Mutating a nanobody against a cupin type-2 domain-containing protein

The target is a cupin type-2 domain-containing protein: MKIKRNGSDPSAKGPADYFTGTVRIDAPFQGTIPAQVSGATVTFEPGARTAWHTHPLGQTLIVLSGSGRAQREGGAVEEIRAGDIIWFEPGEKHWHGASATTAMTHIAIAEALDGKVVDWMEKVTDEQYRG

The starting nanobody, numbered sequentially rather than by an antibody scheme: QVKLEESGGGSVQTGGSLRLTCAASGRTFNIYLMGWFRQAPGKEREFVSGISSSGDYTGYADSVKGRFTISRDNAKNTVDLQMNSLKPEDTAIYYCAAMNWYSDVDDPRSYAYWGQGTQVTVSS

Here is the predicted structure of the unmutated complex.
């Protein structure tokens, strides 16, 4: 049994190539062999969000606090809130982030398939974000 | 934050071996996924090898599988790349890099911290 204590690791900034606005990444974790799971706690400042992306084996978000926004390609922008669990299908192009007025924190969990966990695509424009 | 410094580069004949070492200074080396990248003149930086923070998972570019071995020593804050059976195509500047989150090990844009690079030259 391994416990990741919140606050025990330095916070990291999300890379600017894959995020718009300010994003913090905390408590990164990875399963041990043979598990392929990994994740982290991700905090978005108001208006901050991911680029469009896919996961070969899907992605789970667990919203811990605040209010956020998410969208799959071809769908409406949906509100997500603390307590919500969001599942994105394998290969489903999507993005997620905080609402325009409040921060949002979620856990993100994904699995690697042959060493690949994510395919990052274009940034989400302000028009797309507003939906 | 972490500062990275590569060493062990140099010139060798085809078929030779070199061992690159990346030394990290700063706190929390043991939380970083570590990668080696290389860049030949006129080419884009390409992935060579990566290793998870625990050392449990390693990855290699197809061009180096079976010839290169990545390892880490979290007590000494080092990551090493043993390069065997070197070819002229392996000639490049080799960079050590650190990722403070978990994304694809082979994506250079996911790495926040980079060393200055060490030259490896493999002659015919």

All structures and changes in binding described here are computed predictions, not measurements.

1. With S103I, R109Y and S110K in CDR3, binding is expected to drop sharply relative to the starting design. Binder R109 originally lies against target D17 and Y18 and hydrogen-bonds to Y18, while both serines only graze the target. The mutant cannot be placed reliably, so a lost arginine contact and crowding by larger side chains are only possible explanations.

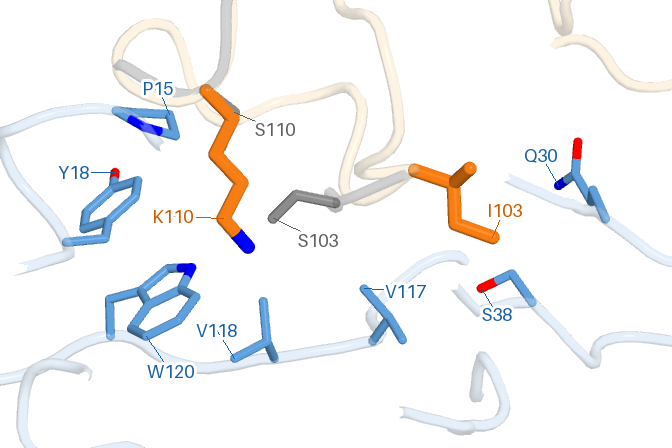
S103I and S110K laid onto the earlier pose near target Y18, V118 and W120, with old side chains gray, new ones orange and target residues blue. Dashes in these pictures mark polar contacts in a single prediction; the description keeps to bonds found in a majority of the models.

2. Judged against the start, I31L, S52T and W101L confer greatly diminished predicted binding. Binder I31 normally touches target D9, S52 brushes target Q30, and W101 nestles among target P15, Y18, F19, I25 and W120. No dependable pose emerges. Leucine probably cannot fill the hydrophobic space the indole occupies, though that mutation is not tested alone.

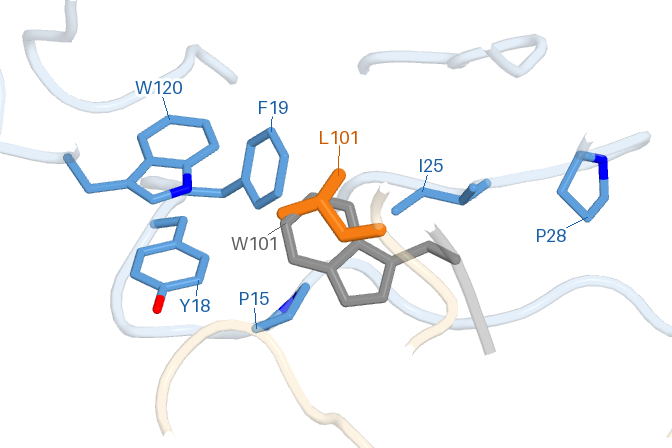
W101L with target P15, Y18, F19, I25 and W120.

3. The model's output for T28H, Y57L and W101I is severely impaired binding. Beforehand, binder T28 rests on target P10, while Y57 in CDR2 lies along the target's Q30 to A35 loop and hydrogen-bonds to its backbone. The mutant's placement is uncertain, but removing the aromatics at 57 and 101 together plausibly strips away much of the packing.

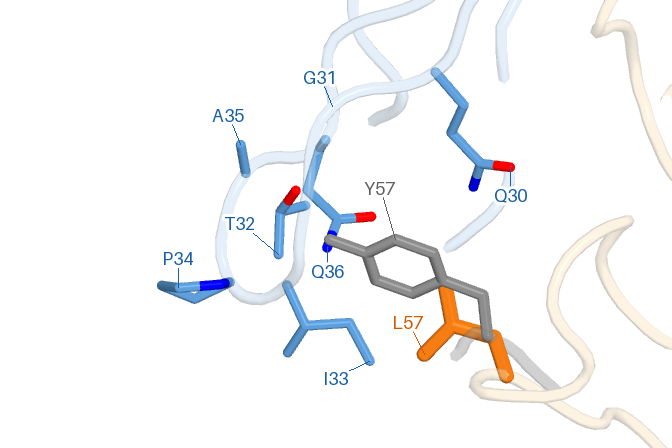
Y57L beside the target loop from Q30 to Q36.

4. Once D104L, R109N and S110A are introduced, binding is expected to fall far below the start. Binder D104 in CDR3 ordinarily forms a salt bridge with target K116 and a hydrogen bond to the target's V117 backbone. A leucine side chain can do neither, and asparagine lacks arginine's reach. Without a trustworthy pose, the cause stays open.

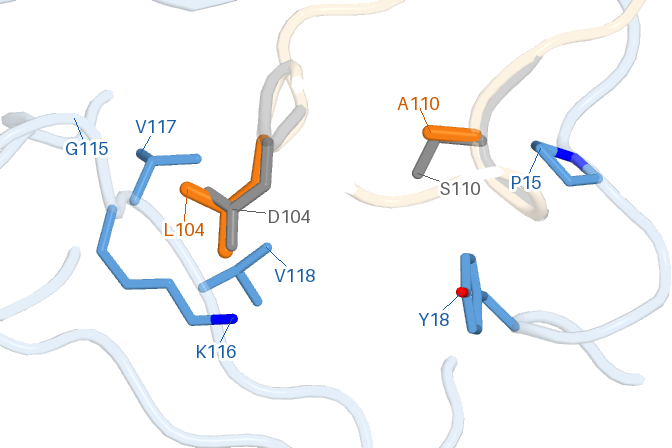
D104L and S110A laid onto the earlier pose, with target Y18, K116 and V117.

5. Compared with the start, I31T alone gives weaker predicted binding. This CDR1 isoleucine sits against target D9. Threonine offers a hydroxyl in exchange for some hydrophobic surface, but the modelled complex is too uncertain to show why the trade is unfavorable here.

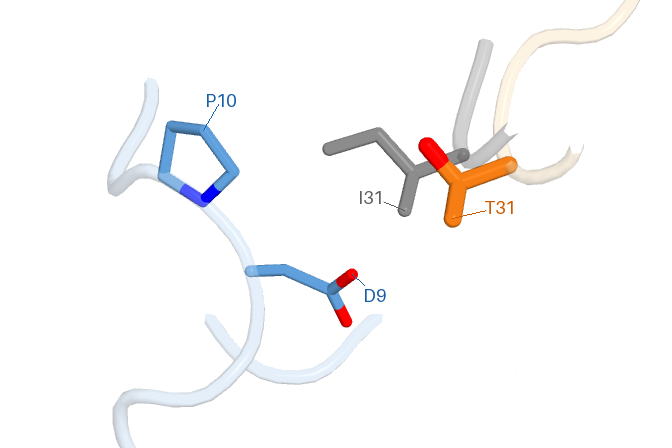
I31T with target D9 and P10.

6. For N100L, the model returns heavily impaired binding. Binder N100 in CDR3 contacts target A12, which looks like a reasonable neighbor for leucine, yet the mutant has no reliable docking position. The original contact doesn't explain this; the amide may help shape the loop in this background.

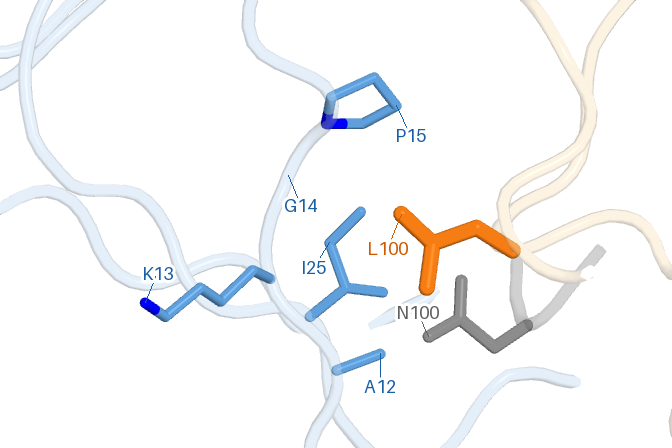
N100L with target A12, P15 and I25.

7. With I31L, Y102R and D104L, binding is expected to decrease steeply. Binder Y102 in CDR3 starts out against target P28, F29, Q30 and S38. The mutant replaces that ring with a flexible cation and removes the acid paired with target K116. Either could hurt, but there is no credible pose to inspect.

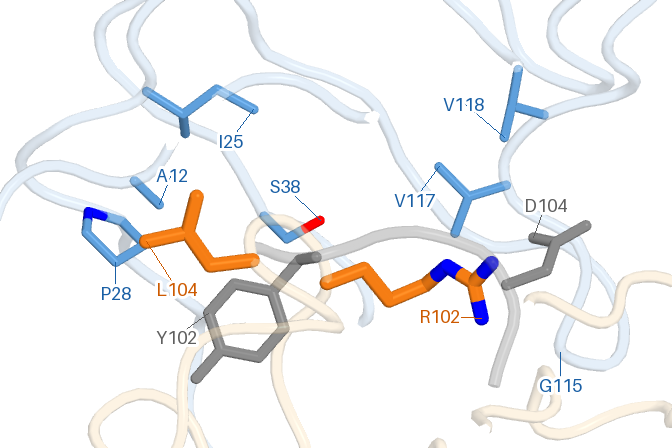
Y102R and D104L with target I25, P28, S38 and V117.

8. Set against the start, T28N, D104V and S110D confer much poorer predicted binding. Again the complex is unresolved. Like leucine, valine cannot reproduce the polar side-chain interactions of binder D104 with target K116 and V117. That suggests 104 needs polarity, although each hydrophobic replacement has come with other mutations.

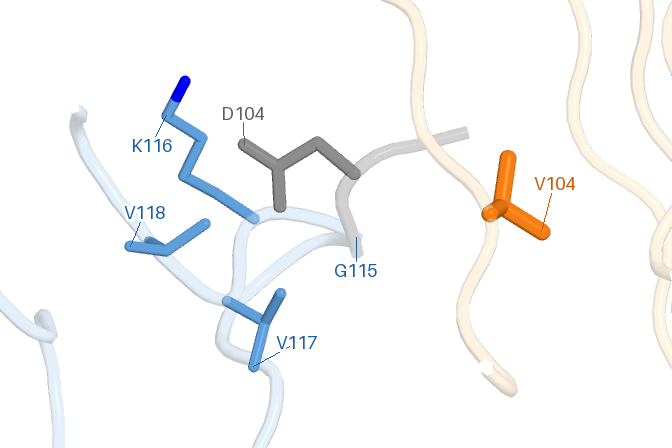
D104V laid onto the earlier pose, with target G115 to V118.

9. The model's output for D104N is greatly improved binding, and this becomes the best design so far. Binder N104 gives up the salt bridge but stays against target K116, and now hydrogen-bonds to the backbone of target V118 as well as V117. An amide can donate hydrogen bonds as well as accept them, which probably suits this backbone better than a carboxylate does. Meanwhile binder D106 takes over the salt bridge, D56 reaches target T32, and Y57 bonds to the backbone of target P34.

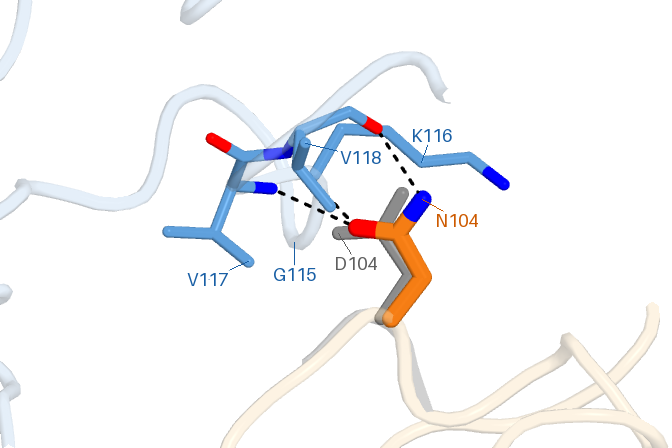
D104N with target K116, V117 and V118.

10. Once N100L is added to the D104N design, binding is expected to decrease. The leucine keeps target A12 and reaches target P28, but binder D56 and Y57 both lose target T32, and Y57 loses its bond to target P34. The local gain seems to come at the expense of CDR2.

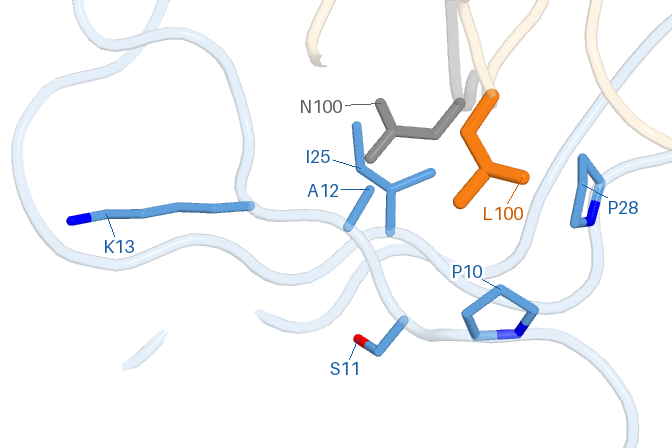
N100L with target A12, I25 and P28.

11. Judged against the D104N design, I31T, S54N and N100L confer diminished predicted binding. Binder T31 adds a hydrogen bond to target D9 and R109 gains a salt bridge with target D17, while N54 only skims the surface and L100 stays on target A12. However, binder D56 and Y57 lose packing around target T32 and I33. The resemblance to N100L alone suggests that CDR2 losses outweigh the new polar contacts.

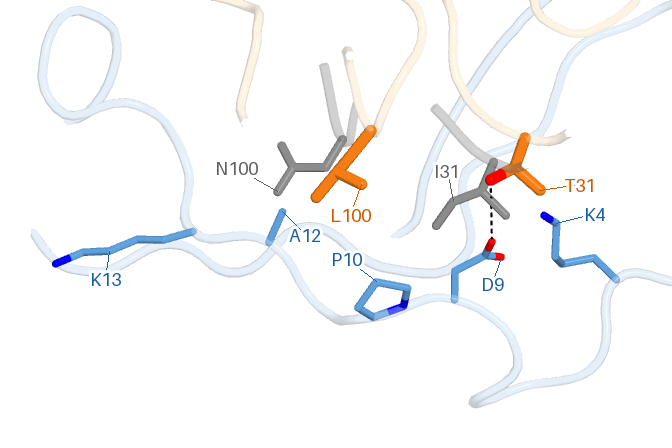
N100L and I31T with target D9, P10 and A12.

12. For I31T, S54N and Y102G, the model returns impaired binding. Glycine at 102 abandons the ring's contacts with target P28, F29, Q30 and S38 and makes no lasting replacement. Binder T31 still touches target D9, N54 remains marginal, and CDR2 loosens around target T32 and P34. Apparently nothing here makes up for the lost packing.

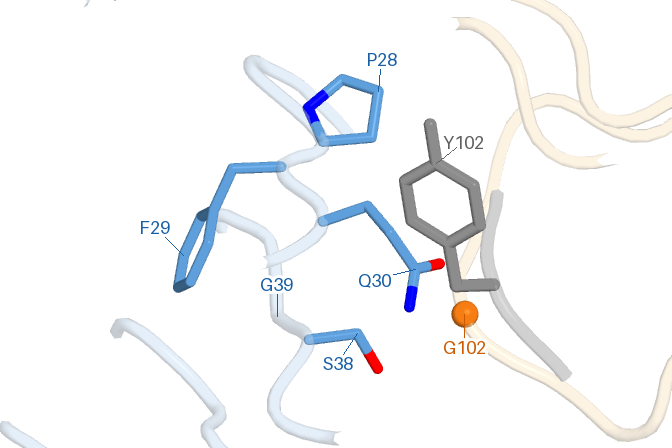
Y102G with target P28, F29, Q30 and S38.

13. With T28D, Y57N and S110Y, binding is expected to fall far below the best design so far. Binder D28 leaves target P10. N57 keeps only target I33, losing the tyrosine's hydrogen bonds to target P34, A35 and Q36, presumably because it is too short. Binder Y110 engages target Y18 and W120, but W101 loses those same residues, so the new ring may be competing with it.

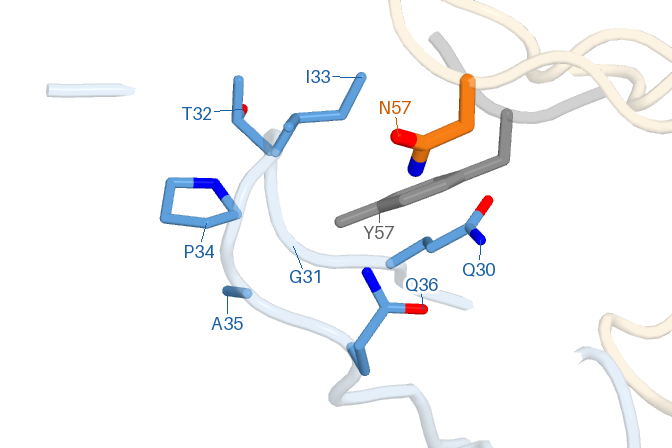
Y57N with target T32, I33, P34, A35 and Q36.

14. Compared with the D104N design, I31T confers essentially no change in predicted binding and is not kept. The threonine stays against target D9 and hydrogen-bonds to it, while binder D106 loses its salt bridge with target K116. These effects may cancel. The same mutation is costly in mutant 5, so the background matters.

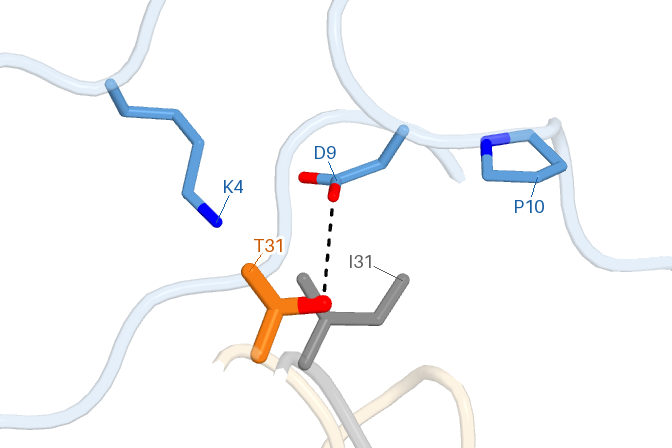
I31T with target K4, D9 and P10.

15. The model's output for Y102F, N104D and V105W is severely impaired binding. Binder F102 retains the tyrosine's contacts, and position 105 has no stable contact before or after. D104 recovers its salt bridge with target K116 but loses the bond to the target's V118 backbone. This reversal is the likeliest cause, since mutant 9 isolates the opposite change.

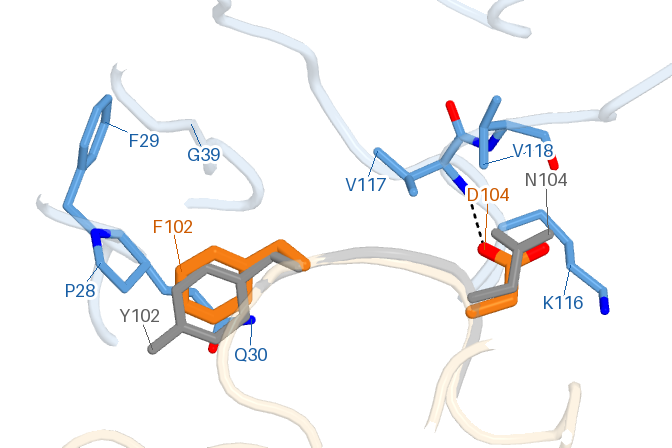
Y102F and N104D with target P28, F29, K116 and V118.

16. Once S54N, Y102G and S110G join D104N, binding is expected to increase, and all are carried forward. Binder N54 hydrogen-bonds to the backbone of target G31, while the backbones of G102 and G110 bond to target W120 and Y18, respectively. Binder N100 picks up target I25 and I31 reaches target P28, although some packing on target T32 and P15 is lost. The glycines may let CDR3 settle differently. Mutant 12 also has S54N and Y102G, which points to S110G as a contributor, but it carries I31T too, so the comparison is imperfect.

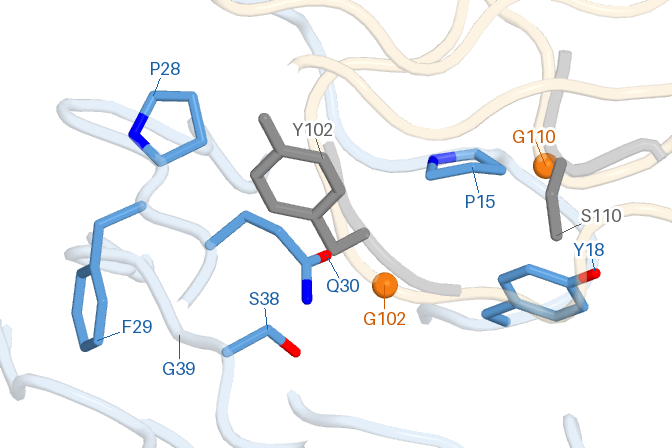
Y102G and S110G with target P15, Y18, P28 and S38.

17. Judged against this new best design, S52G, N100D and G110S confer much weaker predicted binding. The pose shifts: binder D100 trades target I25 and P28 for A12, S110 lacks the glycine's backbone bond to target Y18, and G52 only brushes target Q30. Binder W101 and R109 regain contacts, but Y57 loses target I33 and P34. A charge beside nonpolar residues and a less flexible loop are both plausible causes.

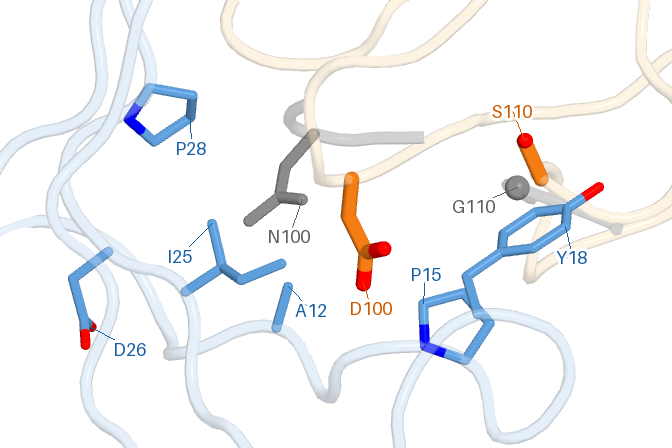
N100D and G110S with target A12, Y18, I25 and P28.

18. For L33G, M99R and N100L, the model returns improved binding, and the mutations are kept. Binder L100 exchanges the asparagine's bond to the target's I25 backbone for nonpolar contact with target A12, P15 and I25, while S103 loses a hydrogen bond to target Y18. Neither binder position 33 in CDR1 nor 99 in CDR3 holds a contact before or after, so any effect of theirs is probably indirect. Since N100L alone is unfavorable earlier, it may depend on these partners or on the glycine-containing CDR3.

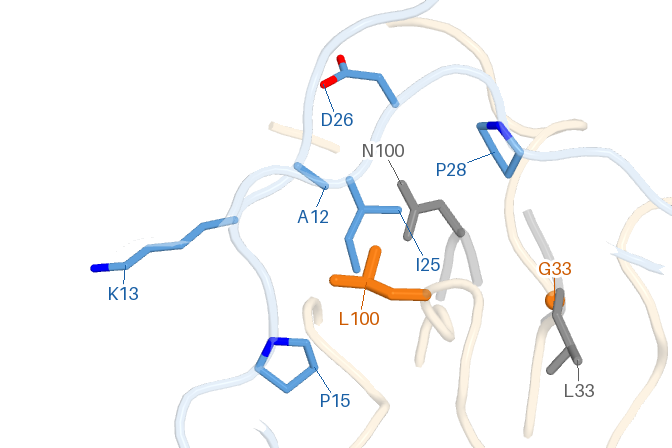
N100L and L33G with target A12, P15, I25 and P28.

Mutant 18 is the best design overall, with a confidently modelled interface and far better predicted binding than the start. It carries L33G, S54N, M99R, N100L, Y102G, D104N and S110G: QVKLEESGGGSVQTGGSLRLTCAASGRTFNIYGMGWFRQAPGKEREFVSGISSNGDYTGYADSVKGRFTISRDNAKNTVDLQMNSLKPEDTAIYYCAARLWGSNVDDPRGYAYWGQGTQVTVSS

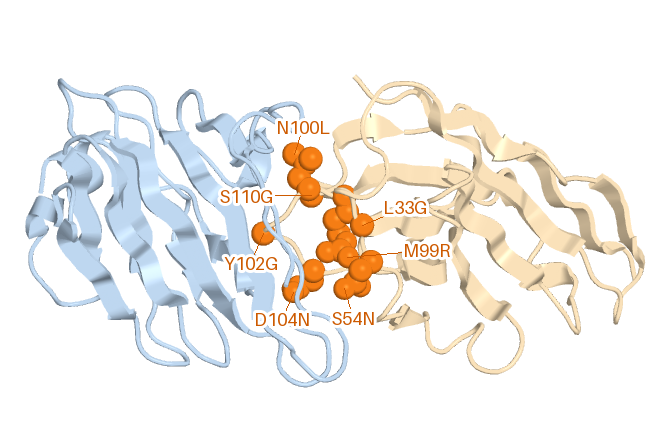
The whole final complex, with the target pale blue, the binder pale orange and side chains that differ from the start as orange spheres.

The predictions favor an interface carried mainly by CDR3. The clearest preference is a neutral amide at binder 104, bonding to the backbone of target V117 and V118 while binder D106 pairs with target K116. Tryptophan stays at 101, though it ends up against target S38, G39, A40 and A108, away from its original partners. Glycines at 102 and 110 are favored in combination with N54, offering backbone bonds to target W120 and Y18. Binder S103, D107 and R109 also gather around target Y18. Leucine at 100 suits target A12, P15 and I25, but appears in an improved design only in the final combination.

In CDR2, the predictions favor tyrosine at 57, with N54 and D56 adding hydrogen bonds along the target's Q30 to Q36 loop. In CDR1, T28 and I31 cover target D9 and P10, and threonine at 31 offers no advantage.

The predictions disfavor a return to aspartate at 104. They also disfavor combinations with hydrophobic residues at 104, smaller side chains at 57 or 101, aspartate at 100, replacements for R109, or bulky or charged residues at 110, though none of these is tested alone. A new local contact is a poor guide by itself, so check what the other loops give up to make it.